# Reshaping a minibinder against an Alistipes Arm DNA-binding domain

The surface covered by this binder lay where a set of strands met a helix, with hydrophobic side chains along the seam and polar ones around it. The target was an Arm DNA-binding domain-containing protein from Alistipes, possibly just one domain of it.

Target sequence: MKRTTFSVVFFCKKTKLTKKGTAPIYARITTSGRSTEIYTQCRIEPEHWNQRLERCMLRDPVSTQINGILATYRTNILAAYG

Starting binder, 65 residues: QELSEAFAERLLRALREYARAFQRLAEEIEEENGGEYVENRSMAILHSMMLAAIIRSAVEEEEAQ

Structure prediction before any mutation:
């Protein structure tokens, strides 16, 4: 088989938490046991991030837009791989 | 399995090179604004399309071999 496993996981990188109380959300792209992490340009307060669901749990418009952006990343990245 | 590893290594290298350049720009913007980051949803969407293009190009190149 010419294709390998390919996955995208979003996570809040708490090691880059700023004084304003937000941390960046990264996309970890993994294939064949190797990975790279790419900044999504989204930030969130870590206490509002649910890692199991890979989403912001607040319901305000900003959080809803962040979740939509992450869904767009996932869709575009996975579709591009096929 | 070597084909899969070679492809994975090439794809991830291309993604890392792109991501490094993008991350450096974001850090420069934050530094110039006193550590303040300005979220830009249009740029995030464009960024996702650039990632997809890199992945698609690598997959098409691999499939052509």
């Amino acid at each position: 088989m010419k294709r390998t496993t390919f996955s995208v996981v979003f996570f809040c990188k708490k090691t880059k938490l700023t004084k304003k109380g937000t941390a960046p959300i990264y996309a970890r792209i993994t294939t064949s046991g190797r990975s790279t992490e790419i900044y999504t340009q989204c930030r969130i307060e870590p206490e509002h991030w649910n890692q199991r669901l890979e989403r912001c749990m607040l319901r305000d418009p900003v959080s809803t837009q962040i979740n939509g952006i992450l869904a767009t990343y996932r869709t575009n990245i996975l579709a591009a791989y096929g | 399995q070597e084909l899969s590893e070679a492809f994975a290594e090439r794809l991830l290298r291309a993604l890392r090179e792109y991501a490094r350049a993008f991350q450096r720009l974001a850090e420069e913007i934050e530094e110039e604004n006193g550590g303040e980051y300005v979220e830009n949803r249009s740029m995030a969407i464009l960024h996702s399309m650039m990632l997809a293009a890199i992945i698609r190009s690598a997959v098409e190149e691999e499939e052509a071999q």

The binder's first helix lay mainly against the target's strands, including I29, T31 and I38. Its second followed the target's helix past I69, Y73, I77 and Y81. All structures and binding changes were computed, and none was checked by experiment. Each design was compared with the parent sequence, meaning the best one so far.

## Design 1: I55Q

Binder I55 rested against I77, A80 and Y81 on the target's helix. With glutamine there, computed binding went down sharply. No reliable pose emerged, probably because a polar amide suited this hydrophobic patch poorly.

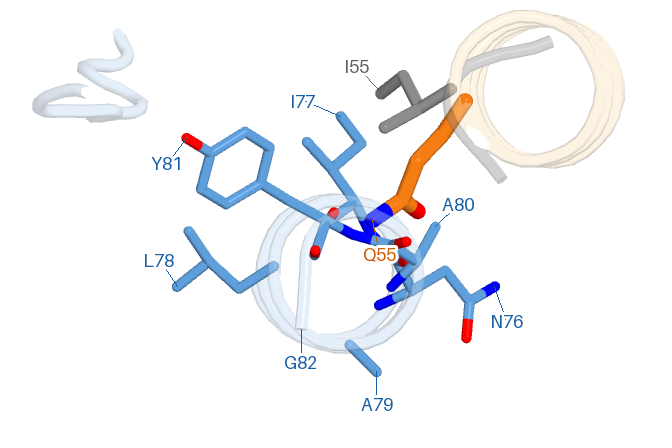
I55Q laid onto the earlier pose near target I77, A80 and Y81, with the old side chain gray, the new orange and target residues blue. In every panel, a dashed line is a polar contact in that particular model; the text goes by what most predictions agree on, which may be fewer bonds.

## Design 2: H47M and V59D

Binder H47 touched target I38 and Y73 and hydrogen-bonded to the Y39 backbone, while V59 met target Y81. The pair was predicted to destabilize the complex greatly. The binder could not be placed confidently; a lost hydrogen bond or a charge beside an aromatic ring could have been responsible.

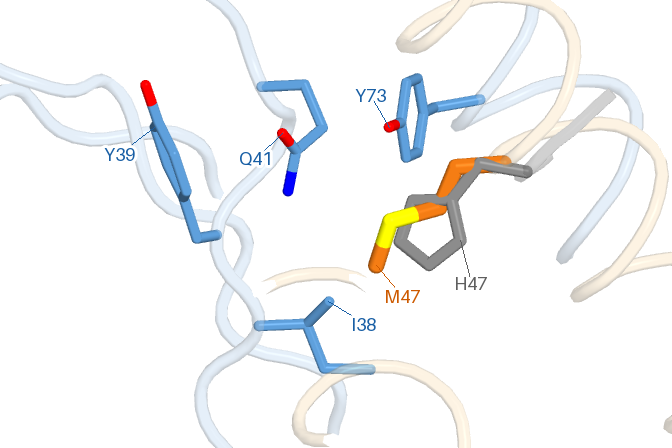
H47M with target I38, Y39, Q41 and Y73.

## Design 3: F22V, M43Q, A52V and V59A

Binder F22 contacted target Q41, which M43 only grazed; A52 and V59 met target N76 and Y81, respectively. Predicted binding was reduced. The pose shifted, and although V52 also reached target A80, V22 made only faint contact and A59 none that persisted. The smaller side chains may have cost packing, but no swap was isolated.

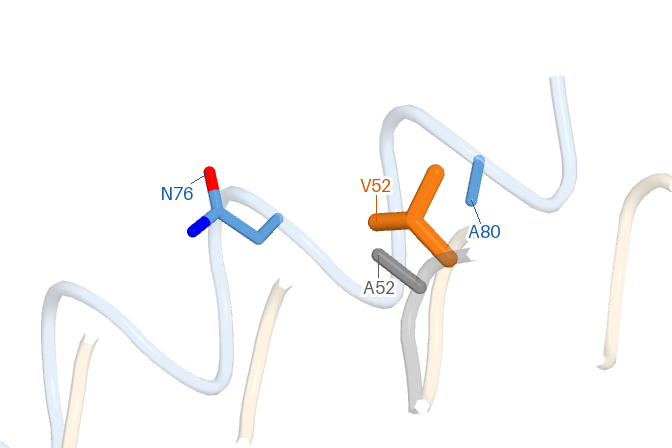
A52V beside target N76 and A80.

## Design 4: F22L

On the binder's first helix, F22 leaned on target Q41. Leucine left predicted binding essentially unchanged, and the parent sequence stayed. L22 merely brushed target I38, Y39 and Q41, suggesting that the ring was dispensable.

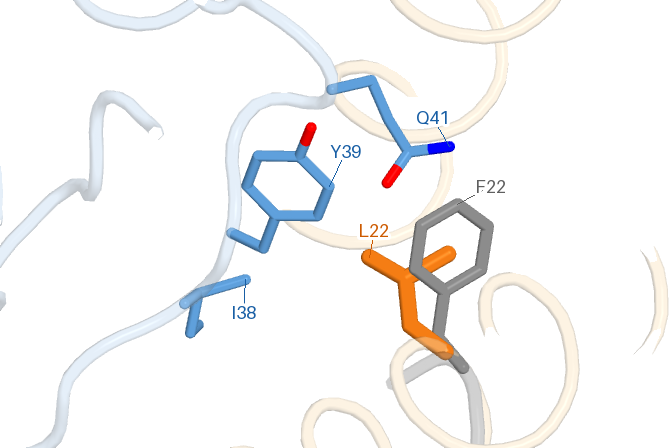
F22L near target I38, Y39 and Q41.

## Design 5: S4G and V59Q

Binder S4 skimmed the target's N-terminal residues and S32, and V59 lay against target Y81. This design was inferior by the score. Q59 kept that contact and hydrogen-bonded to the Y81 backbone, but binder H47 and R56 lost their bonds to the target's backbone. Either glycine's flexibility or glutamine's polarity might have hurt.

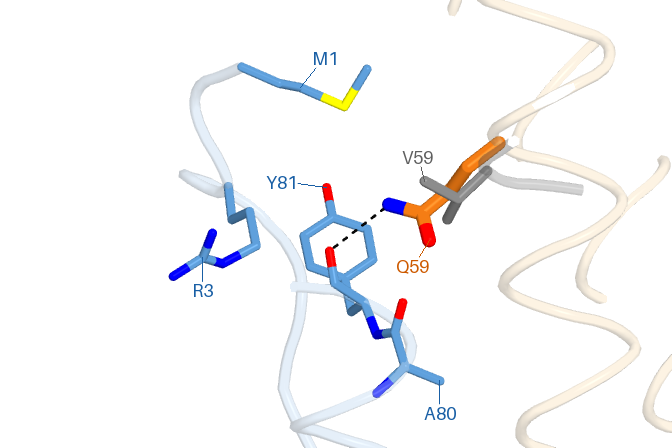
V59Q with target R3, A80 and Y81.

## Design 6: L51W and R56V

Binder L51 nestled among target I38, Y73 and I77; R56 hydrogen-bonded to the target's A80 backbone, near the like charge of target R3. Computed binding fell steeply. There was no dependable pose, perhaps because tryptophan overfilled the seam, though valine also lacked arginine's side-chain donors.

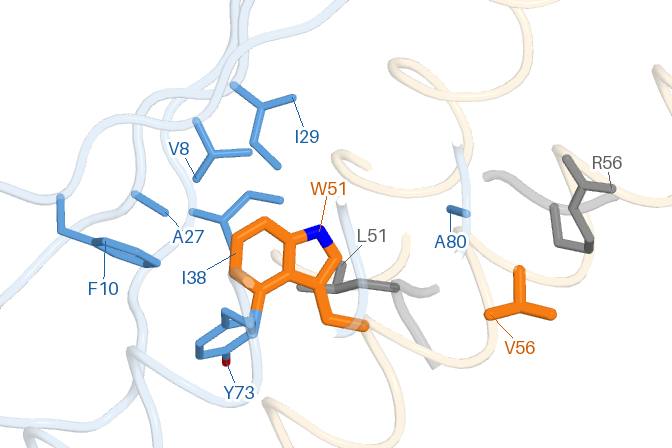
L51W and R56V among target I29, I38, Y73 and A80.

## Design 7: I55L

This swap put an isomer of binder I55 against target I77, A80 and Y81. It was predicted to destabilize the complex. Leucine kept those partners and added target F6, but binder L51 lost target I77, and binder R16 and S48 lost hydrogen bonds. Shape apparently mattered as well as hydrophobicity.

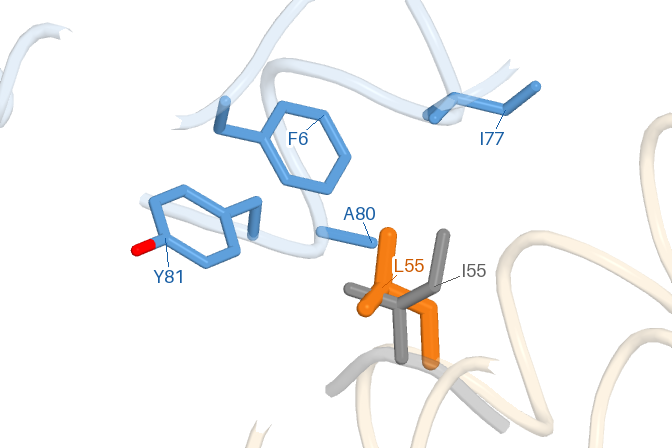
I55L with target F6, I77, A80 and Y81.

## Design 8: L51Q

Binder L51 bridged the target's strand residue I38 and helix residues Y73 and I77. Glutamine reduced predicted binding. It retained I38 and Y73 but lost I77, and burying its amide probably carried a cost for shedding water.

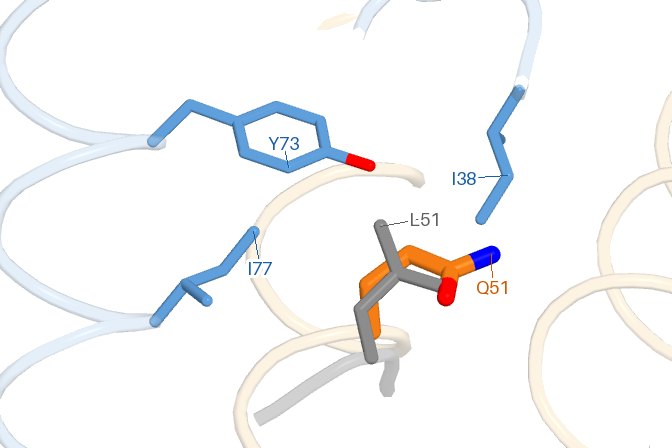
L51Q among target I38, Y73 and I77.

## Design 9: A8Y and A19F

Binder A8 and A19 faced the target's strands at T31 and I38, respectively. The aromatic pair was far inferior by the score. No convincing pose remained, suggesting that at least one site lacked room for a ring.

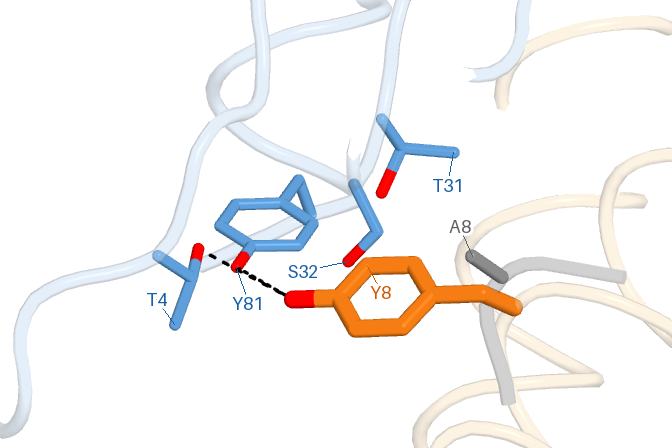
A8Y near target T4, T31, S32 and Y81.

## Design 10: L12Y

Binder L12 lay across target T31, R34 and S35. Computed binding held about level, and the swap was not kept. Tyrosine retained R34 and S35 while binder L11 picked up target T31, possibly compensating.

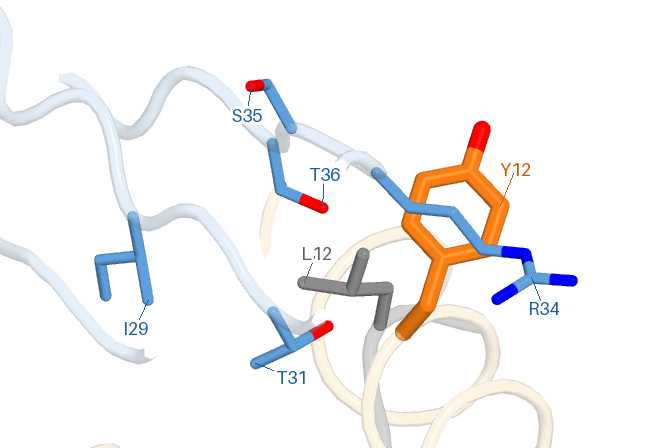
L12Y beside target T31, R34 and S35.

## Design 11: F22L and M49Q

Binder F22 touched target Q41, while M49 only grazed target N76. Predicted binding improved, and both swaps entered the parent sequence. Neither new side chain made more than faint contact, so the contacts did not explain the gain. Since F22L alone had been neutral, M49Q probably contributed, by itself or in combination.

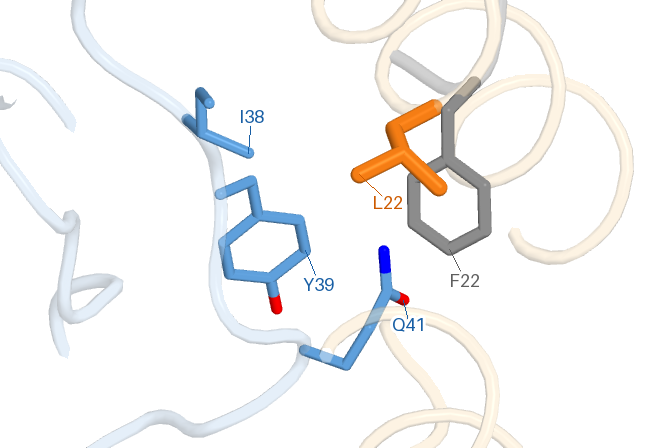
F22L with target I38, Y39 and Q41.

## Design 12: L12F

In the new parent sequence, L12 still covered target T31, R34 and S35. Phenylalanine was about equal by the score and was not adopted. It additionally reached target I29, T30 and T36, while binder R16 lost its packing against T36. Broader contact did not guarantee a better prediction.

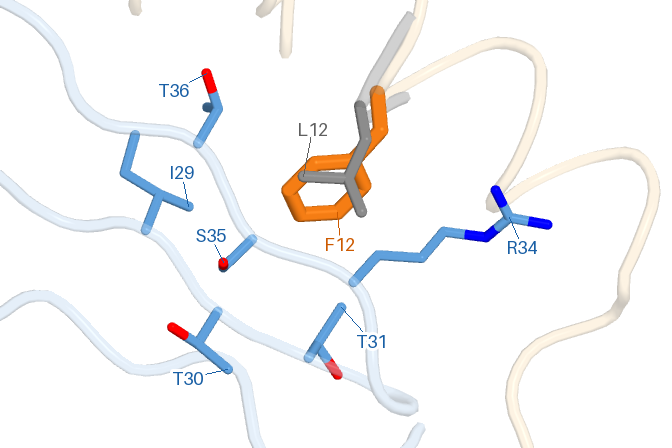
L12F across target I29, T30, T31, R34, S35 and T36.

## Design 13: E39L

E39, in the loop between the binder's helices, rested against target R43. Computed binding went up with leucine, which was carried forward. L39 instead met target C42, Q65 and I69, likely extending the hydrophobic interface onto a patch less suited to a carboxylate.

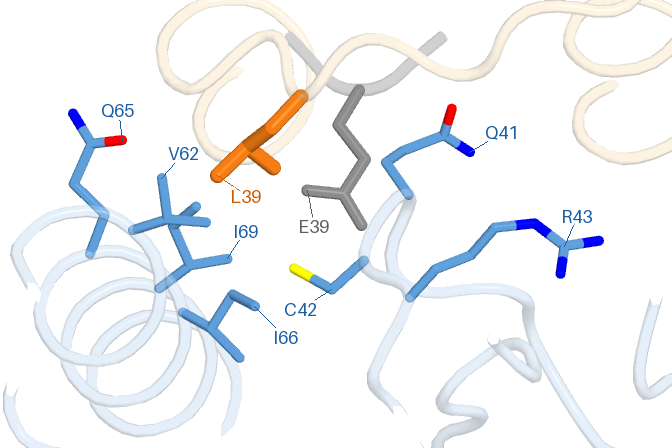
E39L near target C42, R43, Q65 and I69.

## Design 14: L51Q

Binder L51 still sat among target I38, Y73 and I77 when this swap recurred in the updated parent sequence. Predicted binding was greatly reduced. This time no trustworthy pose formed, again suggesting a need for a nonpolar side chain, with a penalty that depended on the surrounding sequence.

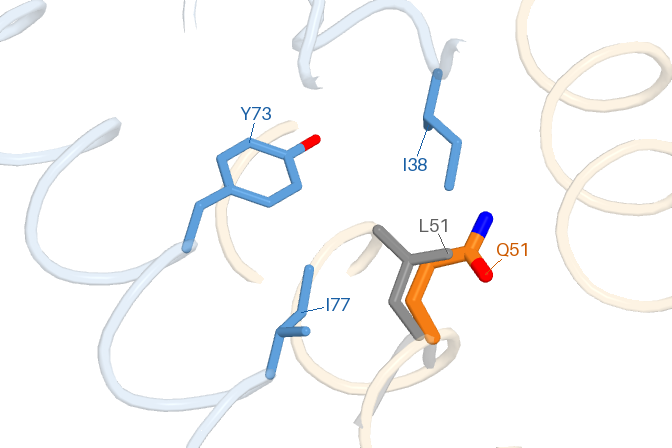
L51Q beside target I38, Y73 and I77.

## Design 15: L15F, L22I, R41L and A44Q

Binder L15 touched target I29, T36 and I38, and L22 skimmed the surface nearby. Binder R41 met target Q65 and I69, while A44 fitted against target Q41 and I69, its backbone hydrogen-bonded to Y73. Together the swaps were predicted to destabilize the complex severely. The binder's placement became uncertain; crowding at position 15 or 44 was a plausible but untested cause.

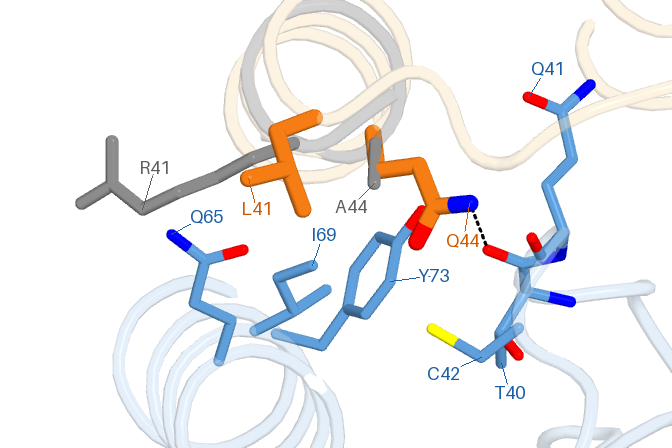
A44Q and R41L with target Q41, Q65, I69 and Y73.

## Design 16: L3Y, A8S, A58L and V59I

Binder L3 and A58 had no lasting target contact, A8 now only brushed target T31 and S32, and V59 touched target Y81. The design was superior by the score and became the parent sequence. Binder Y3, I59 and L11 gathered around target Y81. Y3 also made a backbone hydrogen bond with target T4, and S8 bonded to target S32, while L58 stayed unengaged. Enclosing Y81 and adding polar contacts may both have helped, but the credit belonged to the group.

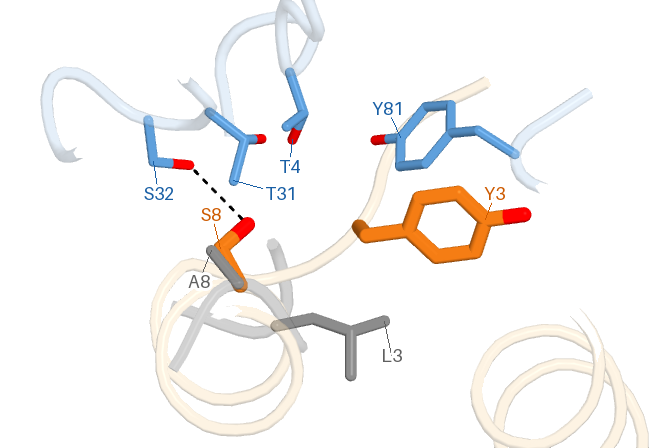
L3Y and A8S near target T4, T31, S32 and Y81, with the old binder laid onto the new pose.

## Design 17: E2D

Binder E2 lightly touched target R3 and T4. Predicted binding scarcely moved, so the swap was left out. Aspartate packed against R3 and hydrogen-bonded to the T4 backbone, contacts perhaps too exposed to water to add much.

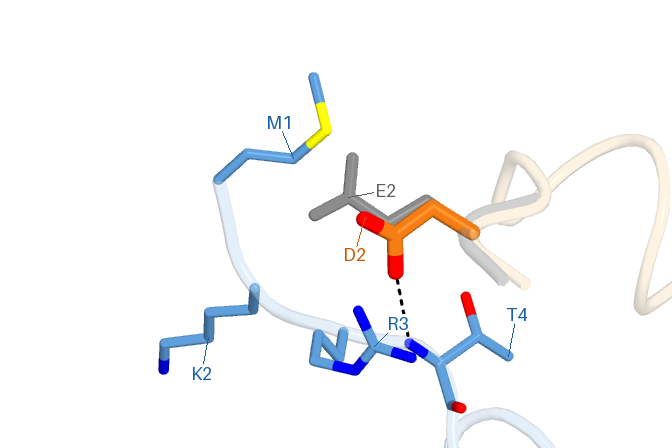
E2D beside target M1, K2, R3 and T4.

## The resulting binder

Design 16 was best overall and far superior to the start by the score. It carried L3Y, A8S, F22L, E39L, M49Q, A58L and V59I, and its interface was predicted with confidence.

Final sequence: QEYSEAFSERLLRALREYARALQRLAEEIEEENGGEYVLNRSMAILHSQMLAAIIRSLIEEEEAQ

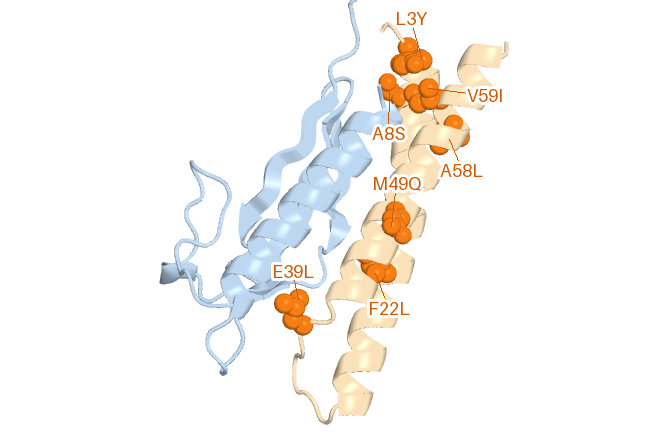
The final complex, with the target pale blue, the binder pale orange and side chains that differ from the start as orange spheres.

## What this target wanted from a binder

The predictions favored a closely fitted hydrophobic core: binder L51 against target I38, Y73 and I77, and binder I55 against target I77, A80 and Y81. Glutamine was disfavored at both positions, and even leucine was inferior at 55.

Around that core, they favored leucine at binder position 39 near target I69 and, as part of a group, tyrosine at 3 and isoleucine at 59 around target Y81, with serine at 8 facing target S32. Glutamine at 49 was favored alongside leucine at 22, while position 12 accepted leucine or an aromatic ring about equally.

On the weaker evidence of combined swaps, the predictions argued against adding much bulk at binder positions 8, 15, 19, 44 and 51, replacing H47 or R56, or making position 59 small or polar.